# Side-chain swaps in a nanobody against ribosome hibernation promoting factor

Target, bacterial ribosome hibernation promoting factor: MNIHIQARSFALTDSLREYIERRLRFALGWADDRLRQISVRLSDENGPRGGEDKRCRIQITLRGAPSVVIDDTEADLYVAIDRAADRAGRSVARRLERQRDYRQGPSPATTPADPITLSLR

Starting nanobody, numbered sequentially along the chain: QVQLVESGGGMVQPGGSLRLSCAASGFTLSDYHMSWVRRAPGKGPEWVSTILHGSDFKSYADSVKGRFTISRDNAKNTLYLQMNSLKPEDTALYYCATMIPEGGKSSEHWGQGTQVTVSS

Here is the predicted structure of the unmutated complex.
């Protein structure tokens, strides 16, 4: 898994980086052969009165399919990360299922989508 | 309290079959992604299979594709791994695993594991 993490307004500690990588591996590890890159952007949205102000944006570049972008904002940073990662996993699954449904019948042996089509089952 | 209990392991000859069970309590299994992971002697953890919550989407490691099938029974809150055409290389301690929120950040939860031994 190729994961790039950027944090704005937070310290990107080793422990936070390890948490994000572990959470993403759990949510997306099953799609590893279809993932090109995962970009994670954390920020503290300005909310002078408080509220939901911790943002996690996950962009996933897929092989042979359109990218997936998830954006989640919560009061707690770890909740934002968890929900964004969970939504990312489900959105990648739907994107790969849509790619499969677009094709007529089983993919030819030469298409790069053959292993992904079987994985989506 | 969250608990995962694996069962169904044992000794089997190459080419044999086993079905592993993972009984979950303290949470609704269908609300979370569920995975099987194995640990062979002298090796680190190896991911085997995942079933996503909210869909019937299933994924497998290349080493087990076509031989293993993950499934769940939501009424029994139980995860399964049907293992066919077993090989000596499948000998390992098998765990089910998930991540569940605890006070703001998710924790990994694992069972104690069930031993599968494939020997001639």
């Amino acid at each position: 898994m190729n994961i790039h993490i950027q944090a704005r307004s937070f310290a990107l500690t080793d422990s936070l980086r390890e948490y994000i990588e572990r959470r993403l591996r759990f949510a997306l590890g099953w799609a590893d052969d279809r993932l090109r890159q995962i970009s994670v952007r954390l920020s503290d949205e300005n909310g002078p009165r408080g509220g939901e102000d911790k943002r996690c944006r996950i962009q996933i570049t897929l092989r042979g399919a359109p990218s997936v972008v998830i954006d989640d904002t919560e009061a707690d940073l770890y909740v934002a990360i968890d929900r964004a990662a969970d939504r990312a996993g489900r959105s990648v699954a739907r994107r790969l299922e849509r790619q499969r449904d677009y094709r007529q019948g089983p993919s030819p042996a030469t298409t790069p989508a053959d292993p992904i089509t079987l994985s989506l089952r | 309290q969250v608990q995962l209990v694996e069962s169904g392991g044992g000794m089997v000859q190459p080419g044999g079959s086993l079905r592993l069970s993972c009984a979950a309590s303290g949470f609704t299994l269908s609300d979370y992604h569920m995975s099987w992971v194995r640990r062979a002697p002298g090796k680190g953890p190896e991911w085997v299979s995942t079933i996503l919550h909210g869909s019937d989407f299933k994924s497998y490691a290349d080493s087990v594709k076509g031989r293993f099938t993950i499934s769940r029974d939501n009424a029994k809150n139980t995860l399964y791994l049907q293992m066919n055409s077993l090989k000596p290389e499948d000998t390992a301690l098998y765990y089910c695993a998930t991540m569940i929120p605890e006070g703001g950040k998710s924790s990994e939860h694992w069972g104690q594991g069930t031993q599968v031994t494939v020997s001639s």

All structures and effects were computed rather than measured, with each outcome drawn from a comparison of predicted interfaces.

## Trial 1: Ser59Trp

In the starting nanobody, the first template, CDR2 residue Ser59 touched target Trp30 and hydrogen-bonded to its backbone. Predicted binding of the Ser59Trp variant was weaker than the template's. No reliable pose emerged, possibly because the indole was too bulky.

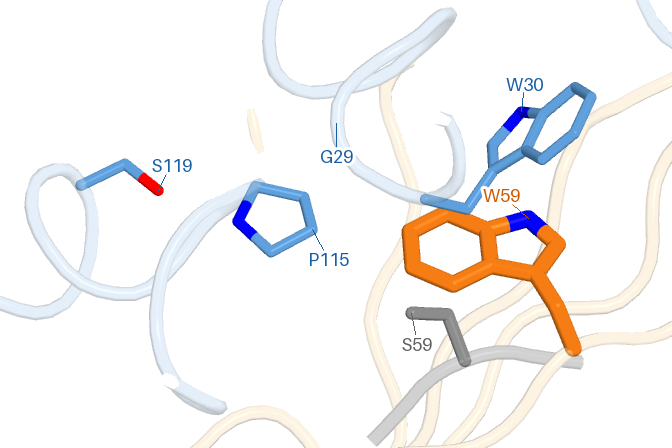
Ser59Trp near target Gly29 and Trp30, with the old side chain gray, the new one orange and target residues blue. Throughout, dashed lines are the polar contacts of just the one model drawn; the discussion ignores those that don't recur across predictions.

## Trial 2: His53Gly

CDR2 residue His53 lay against target Asp86 and Arg90, hydrogen-bonding to the aspartate. The His53Gly variant was predicted to be a far stronger binder and became the template. The nanobody shifted, and its Gly53 backbone hydrogen-bonded to target Arg90. Removing the ring probably let the loop settle more favorably.

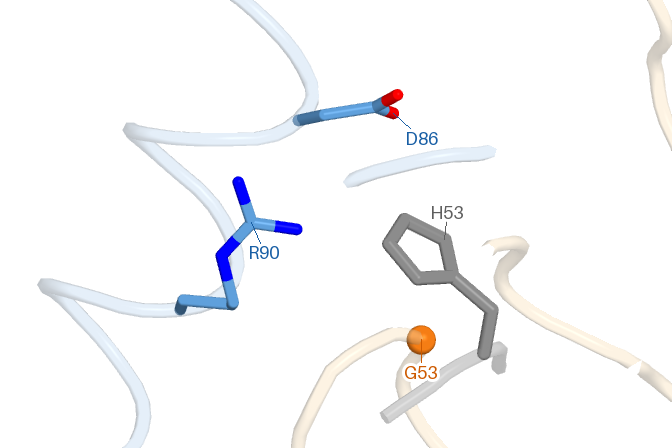
His53Gly with target Asp86 and Arg90.

## Trial 3: Lys105Leu

CDR3 residue Lys105 rested against target Tyr19 and Tyr78. The modelled affinity of Lys105Leu came out far behind the template's. Leucine touched both tyrosines too, so the contacts did not explain the loss. These rings may prefer a long, positively charged side chain.

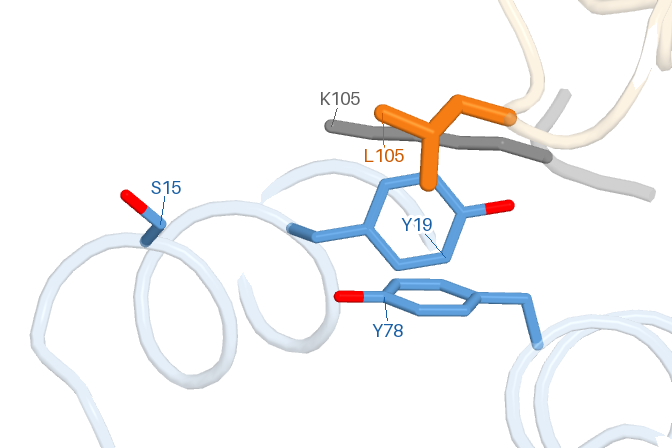
Lys105Leu with target Ser15, Tyr19 and Tyr78.

## Trial 4: Gly53Pro and Ala97Ser

The binder's Gly53 backbone bonded to target Arg90, while Ala97 in CDR3 grazed target Phe26. In the prediction, the Gly53Pro/Ala97Ser mutant looked like a large step backward. It could not be placed reliably. Proline may have distorted CDR2, but neither swap was tested alone.

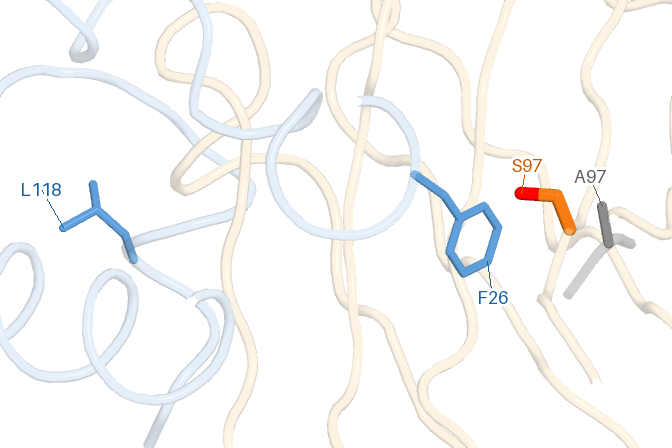
Ala97Ser with target Phe26 and Leu118.

## Trial 5: Tyr32His and His33Ser

In CDR1, Tyr32 made no lasting target contact, whereas His33 met target Phe26 and Ala27. Carrying Tyr32His and His33Ser, the nanobody was predicted to bind better, and both swaps entered the template. His32 remained unengaged and Ser33 only brushed Phe26. No new contact explained the gain, although relief of crowding was plausible.

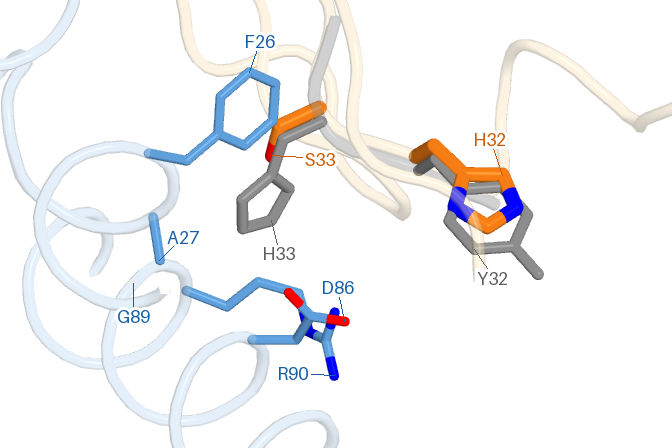
Tyr32His and His33Ser with target Phe26, Ala27 and Arg90.

## Trial 6: Thr98Glu and Glu108Ser

In CDR3, Thr98 skimmed target Phe26, while Glu108 touched target Arg22 and Ser119 and formed a salt bridge with the arginine. For Thr98Glu/Glu108Ser, computed affinity declined sharply. The pose was uncertain. A charge beside Phe26 could have been costly, but the two effects were not separable.

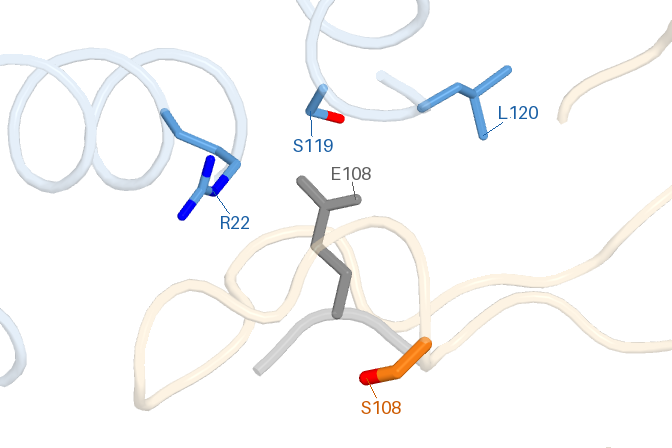
Glu108Ser laid onto the template's pose, with target Arg22 and Ser119.

## Trial 7: Leu52Pro and Ser59Gly

CDR2 residues Leu52 and Ser59 both leaned on target Trp30. Predicted binding of Leu52Pro/Ser59Gly was far weaker than the template's. No dependable arrangement was found. Either swap might have stripped packing from Trp30 or disturbed the CDR2 backbone.

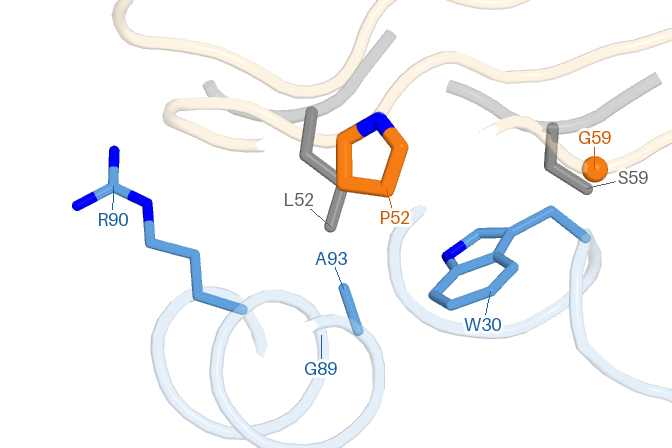
Leu52Pro and Ser59Gly with target Trp30, Arg90 and Ala93.

## Trial 8: Thr98Ile

Binder Thr98 made only glancing contact with target Phe26. The Thr98Ile variant was modelled as a weaker binder than the template. Isoleucine still scarcely reached Phe26, and binder Glu108 lost its salt bridge to target Arg22. That loss may have been a symptom of an altered CDR3 rather than the cause of the decline.

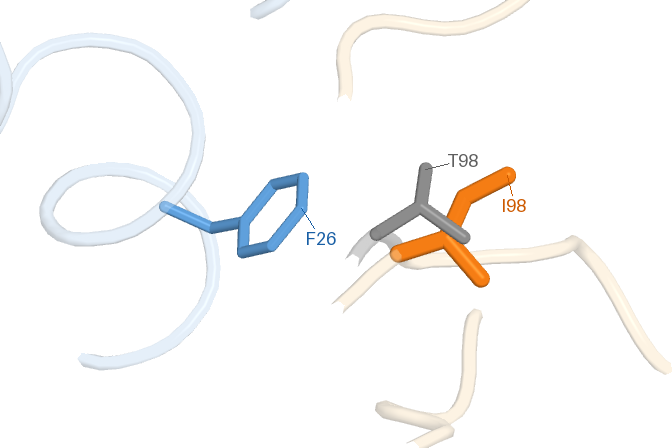
Thr98Ile with target Phe26.

## Trial 9: Ser59Met

Binder Ser59 sat against target Trp30. The predicted affinity of Ser59Met came out far behind the template's. Methionine still touched Trp30, but the pose moved and binder Leu52 lost contact with that ring. As with tryptophan, the side chain was probably too large for this position.

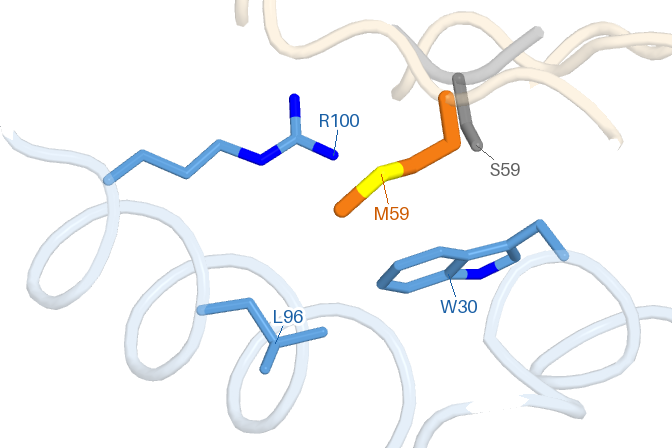
Ser59Met with target Trp30, Leu96 and Arg100.

## Trial 10: Phe57Trp

CDR2 residue Phe57 contacted target Trp30, Ala93 and Glu97. As modelled, the Phe57Trp mutant looked like a major step backward. Tryptophan kept those partners and added target Leu96 and Arg100, while binder Ser59 regained its hydrogen bond to the Trp30 backbone. These richer contacts left the decline unexplained, though the larger ring may have fitted awkwardly.

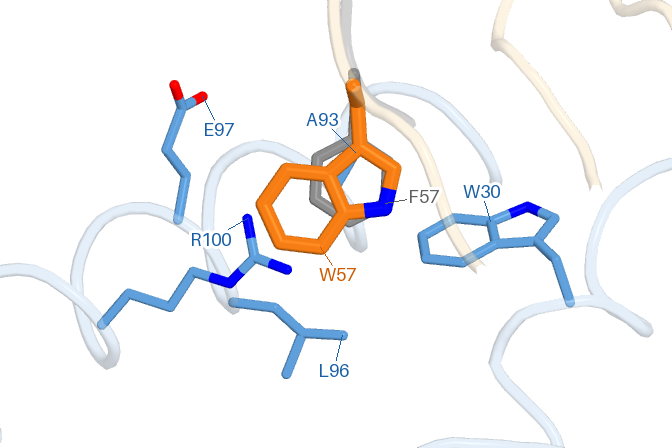
Phe57Trp with target Trp30, Ala93, Leu96, Glu97 and Arg100.

## Trial 11: Ser106Asp and Glu108Asp

In CDR3, Ser106 made a backbone hydrogen bond to target Tyr19 and also bonded to target Asp82, while Glu108 paired with target Arg22. Carrying Ser106Asp and Glu108Asp, the nanobody was expected to bind far worse than the template. Its placement was unresolved. Repulsion between the new Asp106 and target Asp82 was a plausible cause, although neither swap was isolated.

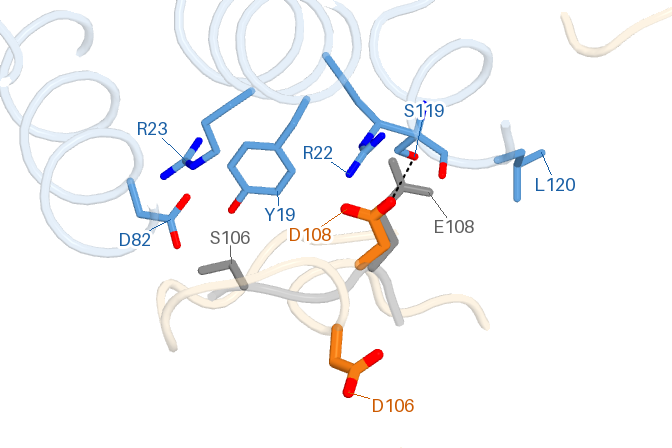
Ser106Asp and Glu108Asp with target Tyr19, Arg22 and Asp82.

## Trial 12: Ala97Pro and Ser106Leu

Binder Ala97 lightly touched target Phe26, and binder Ser106 bonded to target Tyr19 and Asp82. For Ala97Pro/Ser106Leu, predicted affinity fell steeply. No trustworthy pose resulted. Leucine lacks a hydroxyl to offer Asp82, and proline could have strained the base of CDR3, so either might have contributed.

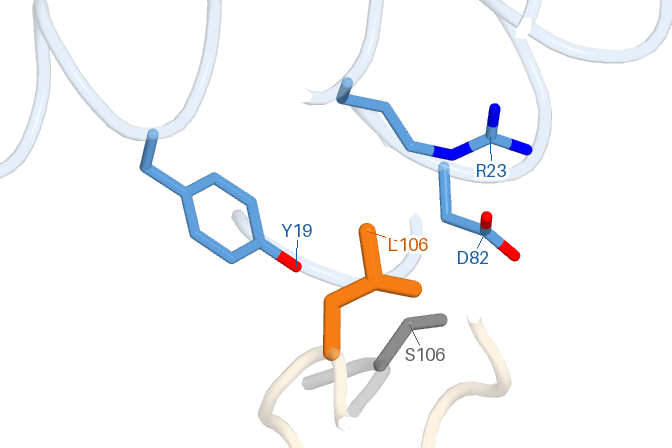
Ser106Leu with target Tyr19, Arg23 and Asp82.

## Trial 13: Phe57Lys and Ser59Asp

Binder Phe57 and Ser59 both bordered target Trp30, with Phe57 also reaching target Ala93 and Glu97. Computed binding of Phe57Lys/Ser59Asp was much weaker than the template's. Contacts could not be assigned with confidence. One or both charges probably suited the largely nonpolar tryptophan patch poorly.

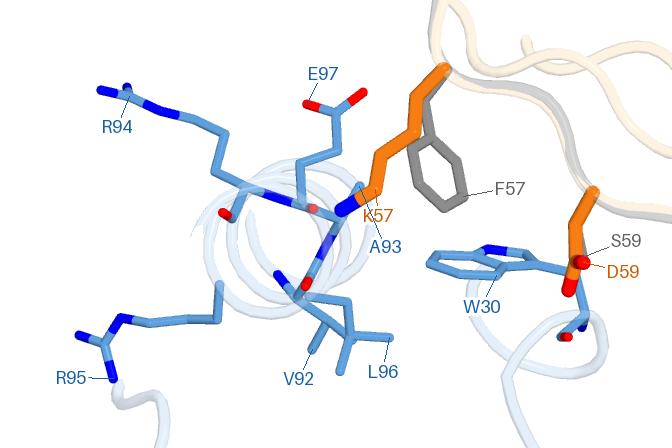
Phe57Lys and Ser59Asp laid onto the template's pose, with target Trp30, Ala93 and Glu97.

## Trial 14: Phe57Met

The ring of binder Phe57 lay against target Trp30, Ala93 and Glu97. The Phe57Met variant was predicted to be a far weaker binder than the template. It lacked a well-defined pose. Together with the tryptophan result, this suggested that phenylalanine's shape mattered beyond its hydrophobicity.

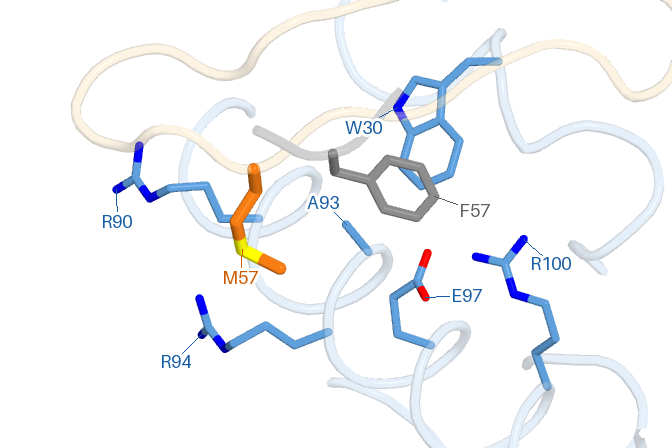
Phe57Met with target Trp30, Ala93 and Glu97.

## Trial 15: Glu108Ile

Binder Glu108 touched target Ser119 and formed a salt bridge with target Arg22. The modelled affinity of Glu108Ile came out about even, and the template was retained. Isoleucine contacted both residues without the charge pair, suggesting that packing could suffice here.

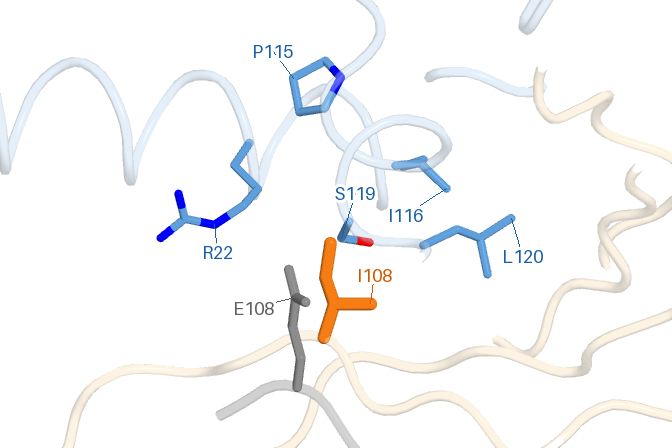
Glu108Ile with target Arg22 and Ser119.

## Trial 16: Ser33Thr and Ser107Val

Ser33 in CDR1 just reached target Phe26, while Ser107 in CDR3 had no consistent target partner. In the prediction, the Ser33Thr/Ser107Val mutant looked like an improvement, and it became the template. Thr33 now rested against Phe26, whereas Val107 remained unengaged. The pose shifted, bringing binder Leu52 against target Arg90 and restoring the Gly53 backbone bond to it, which had lapsed. Threonine's extra methyl may have filled a small gap, but the gain could not be assigned to either swap.

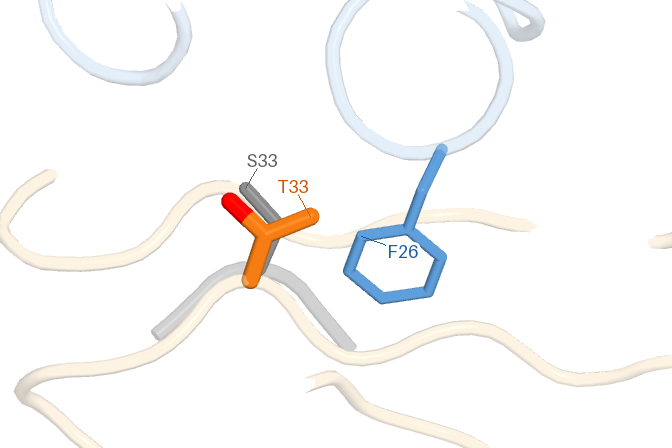
Ser33Thr with target Phe26.

## Trial 17: Lys105Trp and Ser106Tyr

Binder Lys105 lay along target Tyr19 and Tyr78, and its neighbor Ser106 bonded to target Tyr19 and Asp82. Carrying Lys105Trp and Ser106Tyr, the nanobody was predicted to bind far worse than the template. Trp105 retained only Tyr78. Tyr106 kept the backbone bond to Tyr19 and touched target Arg23 and Asp82, but hydrogen-bonded to target Asp86 instead of Asp82. The pose shifted and binder Leu52 left target Arg90, suggesting that the added bulk displaced the nanobody.

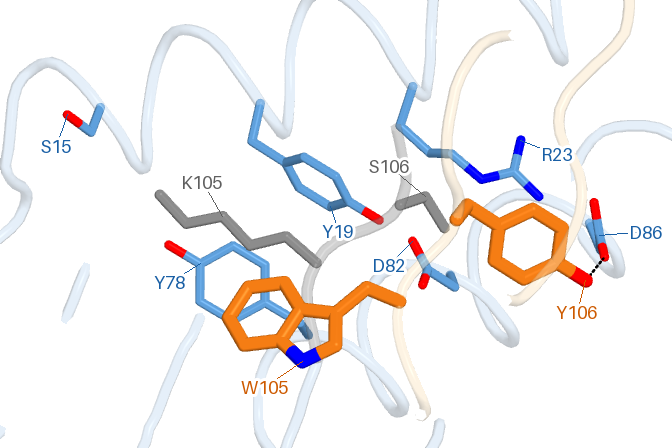
Lys105Trp and Ser106Tyr with target Tyr19, Arg23, Tyr78, Asp82 and Asp86.

## The final template and what the predictions favored

The best design came from trial 16 and carried Tyr32His, His33Thr, His53Gly and Ser107Val. It had a confidently modelled interface and was predicted to bind far better than the starting nanobody.

Final sequence: QVQLVESGGGMVQPGGSLRLSCAASGFTLSDHTMSWVRRAPGKGPEWVSTILGGSDFKSYADSVKGRFTISRDNAKNTLYLQMNSLKPEDTALYYCATMIPEGGKSVEHWGQGTQVTVSS

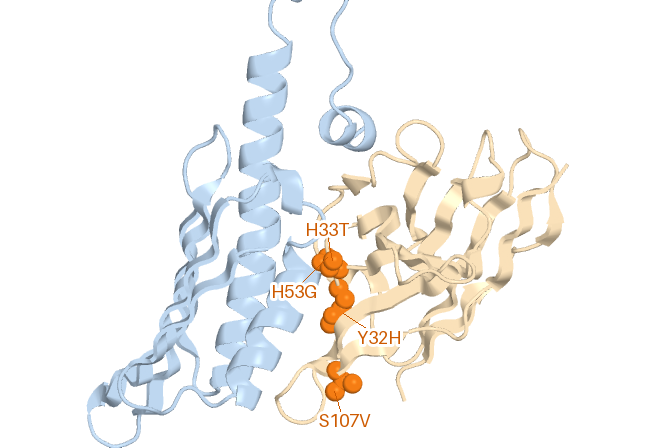
The final complex, with the target pale blue, the binder pale orange and side chains differing from the start as orange spheres.

The predictions favored a binder that surrounded target Trp30 with framework Trp47 and CDR2 residues Thr50, Leu52, Phe57 and Ser59. Among the residues tried, phenylalanine fared best at 57 and the small serine at 59. Glycine at binder position 53, offering its backbone to target Arg90, gave the only gain traceable to a single swap. Target Phe26 was covered by binder Met99 and a compact residue at 33, where threonine arrived as part of a pair.

In CDR3, the predictions favored lysine at 105 against target Tyr19 and Tyr78, and serine at 106 for hydrogen bonds to target Tyr19 and Asp82. Position 108 accepted either glutamate or isoleucine against target Arg22. Changes to avoid were bulk at 59, isoleucine at 98 and the replacements tried at 57 and 105. Loop prolines, new charges beside the target's aromatic rings, and large or acidic residues at 106 also fared poorly, though only in paired swaps. Overall, predicted binding appeared to depend more on side-chain fit than on additional contacts.